Designing a minibinder for a bacterial DUF5655 domain-containing protein

The target is a bacterial DUF5655 domain-containing protein: MEEGLLEKTGKSLKDWIEVVKKTELDKHKAIIDYLKKEHGFTHGYANFVALKTLKSDTGSMDDSTLLENQYKGKESLKPIYEKLIEGISSFGNDITKTPKKDSLSMIRKRQFALIKPATKTRIDLGLKLKGKEEEGRLGSSGPFGTMCTHRVQLTSVDEVDAEVLDWIKEAYEMAG

The starting binder is: SIFDYYFREFESLQNDFYEYEMEDYGDEEIVQKNLNEFLEAYLEEYGGLFTDEEIQEFRDEFQ

Predicted starting complex, target first:
């Protein structure tokens, strides 16, 4: 994307981020609309610049602050989150945990899980289990779309059991 | 590997785009269409570095 951006526009990504920052726009859609309207961007390149601009702002925050922000007003979900992390951390020492806008990405060589505080009462656990049949609590990806293959909905600490942890371990093993 | 680097980069970008685009549009069909366009632009730029099997792996994973 960076190489094509420079070739098509004559400006680097760094230069475009600076252009957008001067506008003081801080919403993803507003930045995209600005780049498309004022600079003739295609949606894909506008989205790329908008994302990199917004990530450069949040890149000044540490991961623990980004994660705490996801659970603001959803603190009742933290015990579920903590039990998931405890179980996942036991699988190996090669896991990267990357906060996204609304979720925490669990990455080995590839992403294998997403942990999202989806509502005030529910964590959505997204899993990459290509080829696995849906069964019981292991449903379709739902709101995760193509980010995952399956979703498990969790509303209490007791629901984080051996079955759930075995599914996450399966995804972990497939991602390595 | 070169493929693993770009695959991981795209996966990260795609996940970020999905969350922001869902906030913008609230419509999975619109968002997935936009992500497919982004994948095609990414493969246009970098696909020359990959085998046909590696390109198919991008498509199987992200489409």

All structures and binding effects here are computed estimates that would need confirming by experiment.

Would changing the binder's Phe7 to Trp give a better binder than the starting design?

Result: Yes, a better binder is predicted. Both rings rest against target Arg110, and the larger indole may offer the arginine a broader surface. This candidate becomes the reference, the design on which further edits are made and judged.

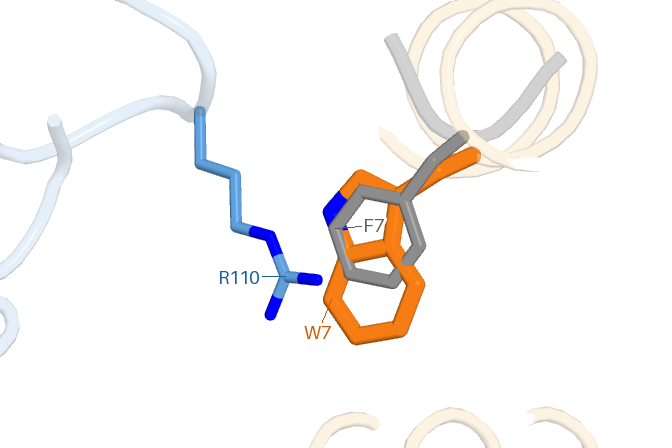
Phe7 to Trp beside target Arg110, with the old side chain gray, the new one orange and the target residue blue. In every panel, a dashed line is a polar contact in that particular model; the text follows the consensus of the predictions, so the two can differ.

Does the candidate with Arg8 to Asn, Gln14 to Tyr and Ala41 to Glu hold the target more tightly?

Result: Seemingly yes, as modelled. Tyr14 trades the glutamine's contact with target Met147 for a hydrogen bond to target Thr146. Where alanine has no steady partner, Glu41 hydrogen-bonds to target Thr42 and lies against target Tyr45. Asn8 gives up a bond to the target's Arg108 backbone. No edit can be credited alone, and all three join the reference.

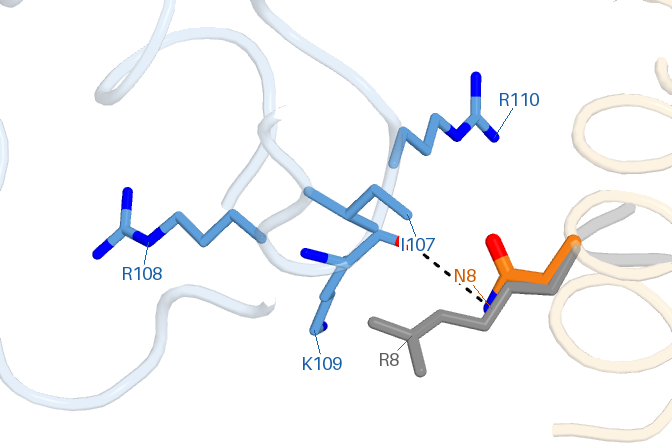
Arg8 to Asn near target Arg108, Lys109 and Arg110.

Do Asp16 to Glu and Asn34 to Tyr together tend to improve or spoil binding?

Result: They tend to improve predicted binding. Glu16 keeps the salt bridge to target Lys55 and loses the one to target Lys100, but the longer side chain gains a hydrogen bond to the target's Lys101 backbone. Tyr34, like the asparagine, sits against target His43. Either edit could be responsible, and both enter the reference.

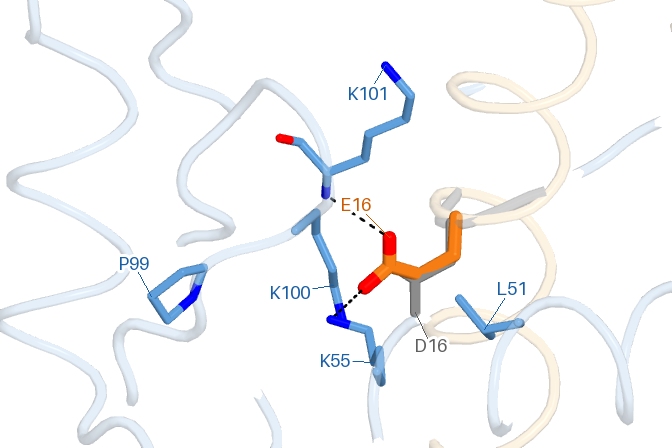
Asp16 to Glu among target Leu51, Lys55, Lys100 and Lys101.

Does a candidate with Trp7 to Glu, Tyr20 to Met and Tyr34 to Ser bind better or worse than the reference?

Result: Much worse; predicted binding drops sharply. Glu7 gains a salt bridge to target Arg110 and Ser34 a hydrogen bond to target His43, while Met20 loses the tyrosine's contact with target Lys101. The new polar links probably cannot make up for the lost aromatic surface. The reference stands.

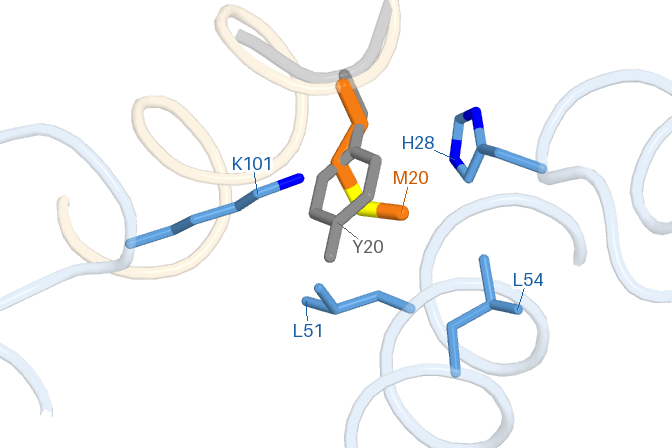
Tyr20 to Met among target His28, Leu51, Leu54 and Lys101.

Is Leu13 to Phe with Glu16 to Ser deleterious to binding?

Result: Yes, it is predicted to be deleterious. Phe13 extends the leucine's contact with target Phe48 to the target's Met1, Leu51 and Lys52. Ser16 hydrogen-bonds to target Lys100 but forfeits the links to target Lys55 and Lys101. Losing the acid may outweigh the extra packing, and neither edit is kept.

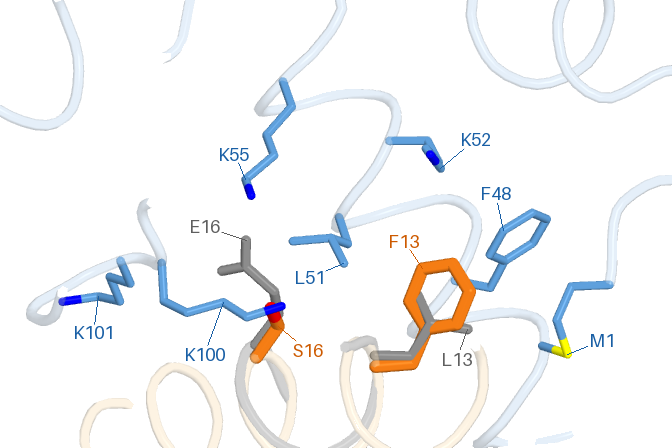
Leu13 to Phe and Glu16 to Ser near target Phe48, Leu51, Lys55 and Lys100.

If we change Glu21 to Asp, should we expect the binder to improve?

Result: No, expect no meaningful change. The shorter acid still hydrogen-bonds to target His43 and Asn47, which suggests that either length can place a carboxylate there. The reference keeps Glu21.

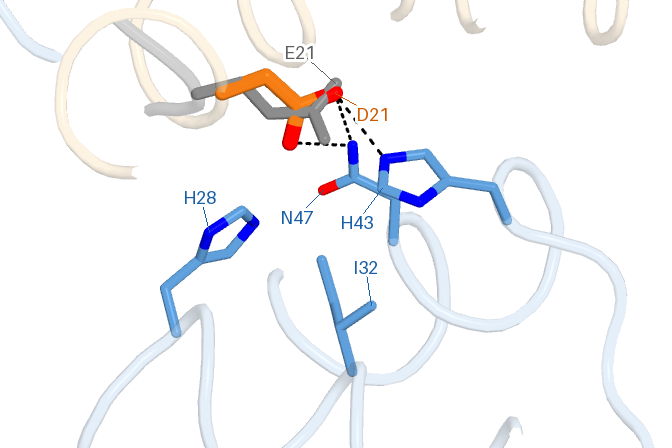
Glu21 to Asp beside target His43 and Asn47.

Would Ser12 to Glu give a better binder than the reference?

Result: No, an equivalent binder is predicted. A hydrogen bond to target Lys100 becomes a salt bridge with the same lysine. The added attraction may be offset by the cost of drawing charged groups out of water. Ser12 stays.

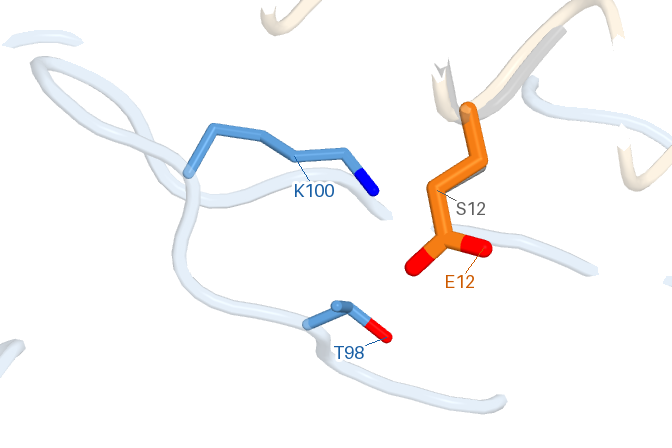
Ser12 to Glu near target Thr98 and Lys100.

Does the candidate with Trp7 to Tyr, Glu19 to Asp and Glu21 to Tyr hold on more tightly?

Result: Seemingly not; its modelled grip loosens greatly. Asp19 loses the glutamate's hydrogen bonds to target Ser103 and to the backbone of target Lys101 and Asp102, yet stays near that aspartate's negative charge. Tyr7 still meets target Arg110, and Tyr21 still bonds to target His43 and Asn47. The shorter reach at position 19 is a plausible cause, though it is not isolated. No edit is kept.

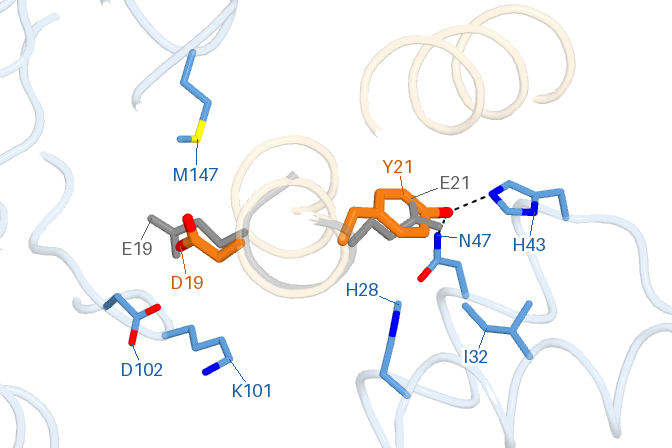
Glu19 to Asp and Glu21 to Tyr with target His43, Asn47, Lys101 and Asp102.

Does Tyr18 to Leu tend to improve or spoil binding?

Result: It tends to spoil predicted binding. The tyrosine lies across target Phe144, Gly145 and Met147, whereas leucine reaches only the methionine. The binder's Gln32 also lets go of target Thr146. This target loop seems to suit a broad ring better than a branched chain, and Tyr18 stays.

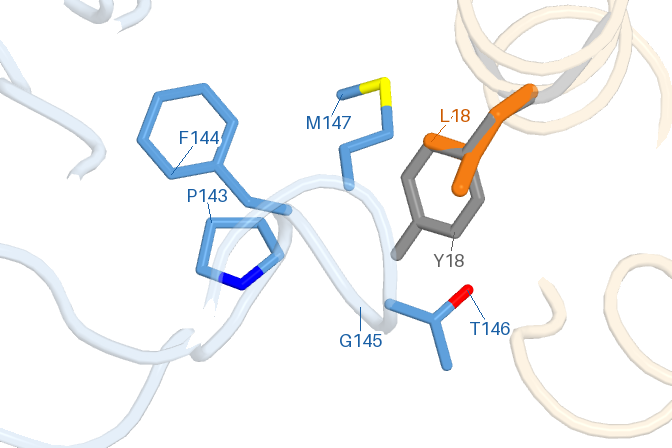
Tyr18 to Leu beside target Phe144, Gly145 and Met147.

Does a candidate with Trp7 to Tyr and Glu21 to Gly bind better or worse than the reference?

Result: Worse; computed binding drops a long way. Tyr7 maintains contact with target Arg110, but glycine loses the hydrogen bonds to target His43 and Asn47. The binder's Phe17 also shifts away from target Phe48 and Leu51. The missing side chain, and glycine's tendency to loosen helices, may explain the drop, although the edit at position 7 could contribute. Both are discarded.

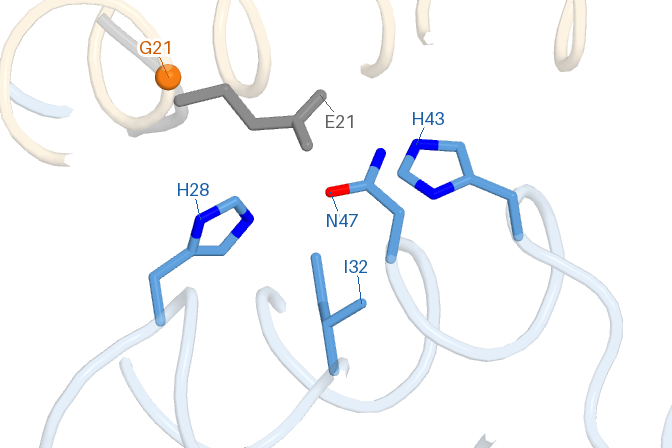
Glu21 to Gly near target His28, Ile32, His43 and Asn47.

Is the combination of Leu13 to Gln, Glu16 to Arg and Tyr25 to Glu deleterious to binding?

Result: Yes, strongly so in the prediction. Arg16 puts a positive charge beside target Lys55, replacing a salt bridge with likely repulsion. Gln13 still touches target Phe48, and Glu25 exchanges the tyrosine's contact with target Lys29 for a salt bridge. The charge reversal is the most evident suspect, and the reference is unchanged.

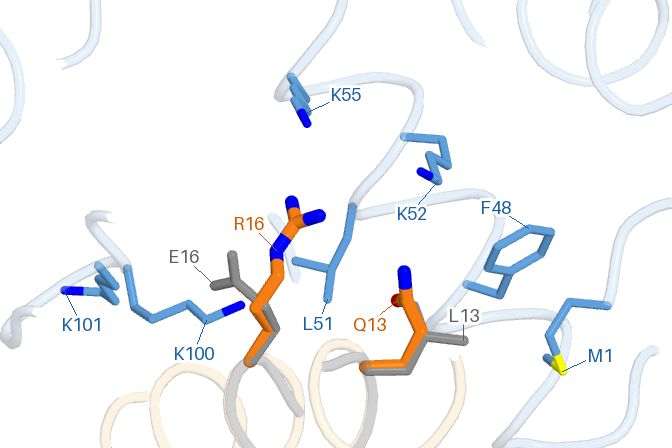
Glu16 to Arg and Leu13 to Gln near target Phe48, Lys55 and Lys100.

If we introduce Asn15 to Trp, Glu19 to Arg and Glu21 to Lys, should we expect improvement?

Result: No, expect a steep decline. In the reference, Asn15 hydrogen-bonds to target Gln111, and both glutamates make hydrogen bonds of their own. This candidate cannot be placed reliably on the target, so there are no new contacts to interpret. Added bulk and reversed charges are only possible causes. All three edits are dropped.

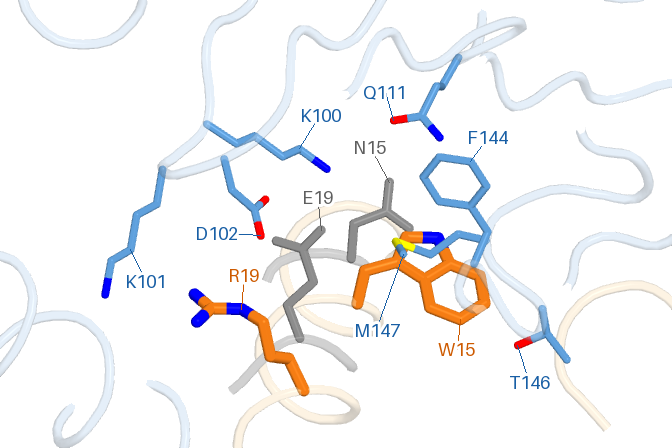
Glu19 to Arg and Asn15 to Trp with target Lys101, Asp102, Gln111 and Met147.

Would ordering Asp24 to Thr give us a better binder than we have now?

Result: No, the prediction is for an equivalent binder. Threonine reproduces the hydrogen bond to target His28 and the contact with target Lys29, so a negative charge appears unnecessary here. The reference retains Asp24.

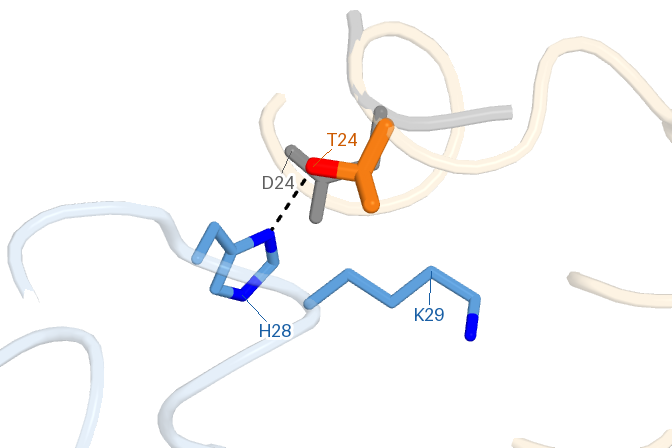
Asp24 to Thr beside target His28 and Lys29.

Does the candidate with Glu19 to Phe, Asp24 to Gln and Glu41 to Phe hold the target more tightly?

Result: Seemingly not; its predicted grip is far looser. Phe19 cannot make the glutamate's hydrogen bonds to target Lys101, Asp102 and Ser103, and Gln24 only grazes target His28. Phe41 settles against target Met1, Gly44 and Tyr45 but loses the bond to target Thr42. Polar contacts disappear at every edited site, so the blame may be shared. None is carried forward.

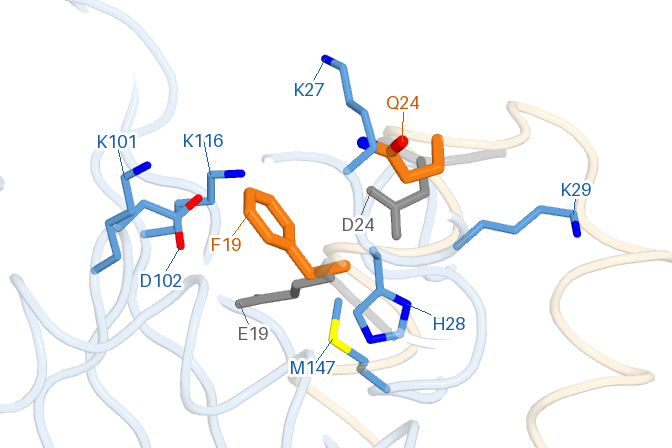
Glu19 to Phe and Asp24 to Gln with target His28, Lys101, Asp102 and Lys116.

Do Phe3 to Tyr, Asn8 to Glu and Glu45 to Val tend to improve or spoil binding?

Result: They seem to do neither, as computed. Positions 3 and 8 only brush the target before and after. Val45 gives up a hydrogen bond to target Tyr45 but also removes a negative charge near target Glu7, and these effects may cancel. The reference stands.

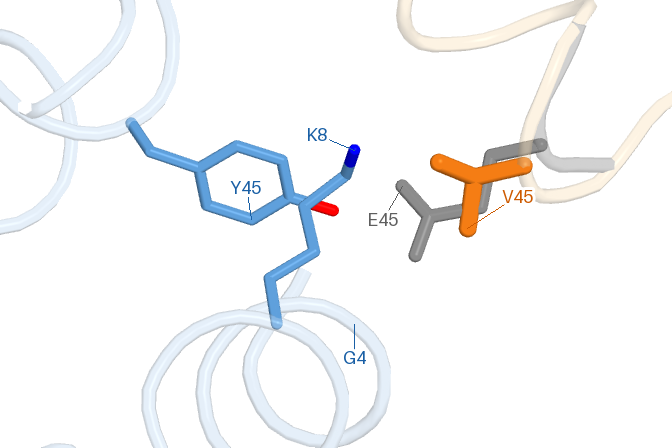
Glu45 to Val near target Gly4, Lys8 and Tyr45.

Does the Glu16 to Lys candidate bind better or worse than the reference?

Result: Far worse; predicted binding falls steeply. Lysine still touches target Leu51, but it faces target Lys55 with a like charge and loses the bond to the target's Lys101 backbone. The binder's Ser12 and Glu19 also lose hydrogen bonds to that target loop. This lone edit supports the inference that the lysine-rich patch favors an acid, in line with the serine and arginine candidates. Glu16 stays.

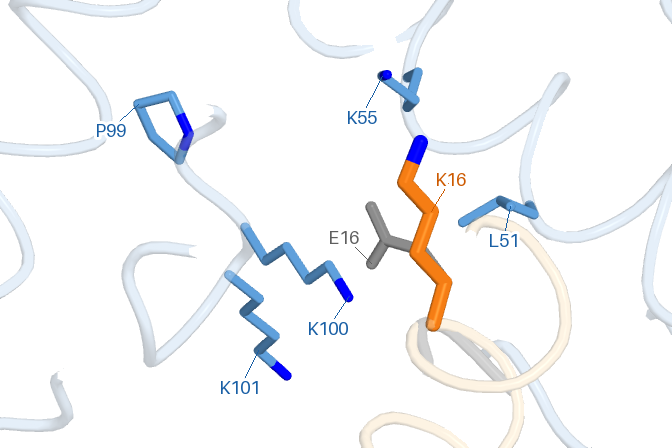
Glu16 to Lys among target Leu51, Lys55, Lys100 and Lys101.

Is Glu23 to Tyr with Leu35 to Phe deleterious to binding?

Result: Yes, it is predicted to be very deleterious. Tyr23 remains against target Lys101 but cannot form the glutamate's salt bridge. Leu35 only skims target Thr146, and Phe35 has no steady target contact, though its bulk might disturb the binder's own helices. The two effects cannot be separated, and neither edit is kept.

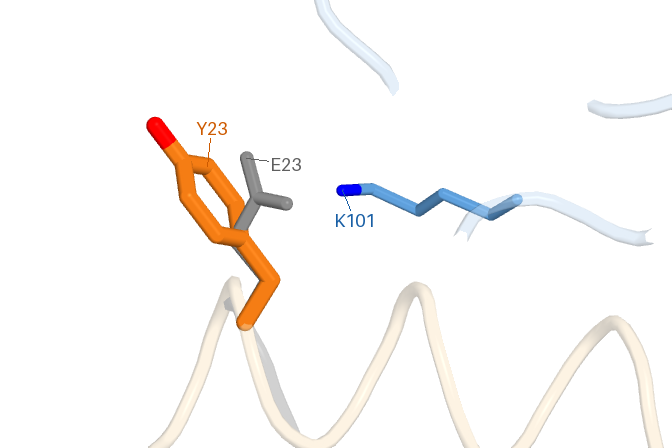
Glu23 to Tyr beside target Lys101.

If we introduce Glu11 to Asp, Glu23 to Asp and Glu41 to Lys, should we expect the binder to improve?

Result: No, expect a large decline. Asp11 keeps the salt bridge to target Lys128 but loses the bond to the target's Gln111 backbone. Asp23 still pairs with target Lys101 but now sits near the like charge of target Asp102. Lys41 loses the hydrogen bond to target Thr42 and the contact with target Tyr45. Each may contribute, and the reference stands.

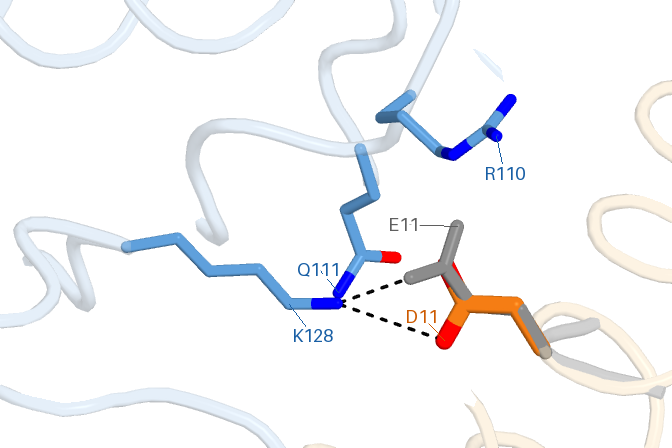
Glu11 to Asp near target Arg110, Gln111 and Lys128.

The best design overall is the third candidate, which is predicted to bind far better than the start. It carries Phe7 to Trp, Arg8 to Asn, Gln14 to Tyr, Asp16 to Glu, Asn34 to Tyr and Ala41 to Glu, and its interface is modelled with confidence.

Its sequence is: SIFDYYWNEFESLYNEFYEYEMEDYGDEEIVQKYLNEFLEEYLEEYGGLFTDEEIQEFRDEFQ

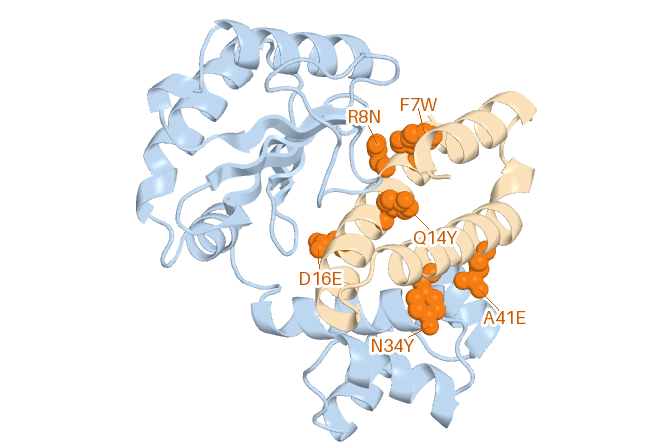
The whole final complex, with the target pale blue, the binder pale orange and the side chains that differ from the start as orange spheres.

The predictions favor a binder whose first helix carries most of the interface with a mixture of acids and aromatic rings. Single edits give the clearest preferences: tryptophan over phenylalanine at position 7 against target Arg110, an acid at 16 facing target Lys55, and tyrosine over leucine at 18 across target Phe144, Gly145 and Met147. The binder's Phe17 and Tyr20 cover the hydrophobic patch around target Leu51, though neither is tested alone.

With less certainty, because the edits come in groups, the predictions favor glutamate at 11 and 19, where its length reaches the target backbone, and at 23 beside target Lys101. Tyr14, Tyr34 and Glu41 likewise belong to favored combinations. Position 21 accepts either acid for bonding to target His43 and Asn47, while positions 3, 8, 12, 24 and 45 tolerate some variation.

The predictions most clearly disfavor a positive charge at 16 and the loss of the ring at 18. They also suggest avoiding a shorter or non-acidic residue at 19, glycine at 21, and the exchange of several interface rings at once for smaller side chains, even when a new salt bridge results.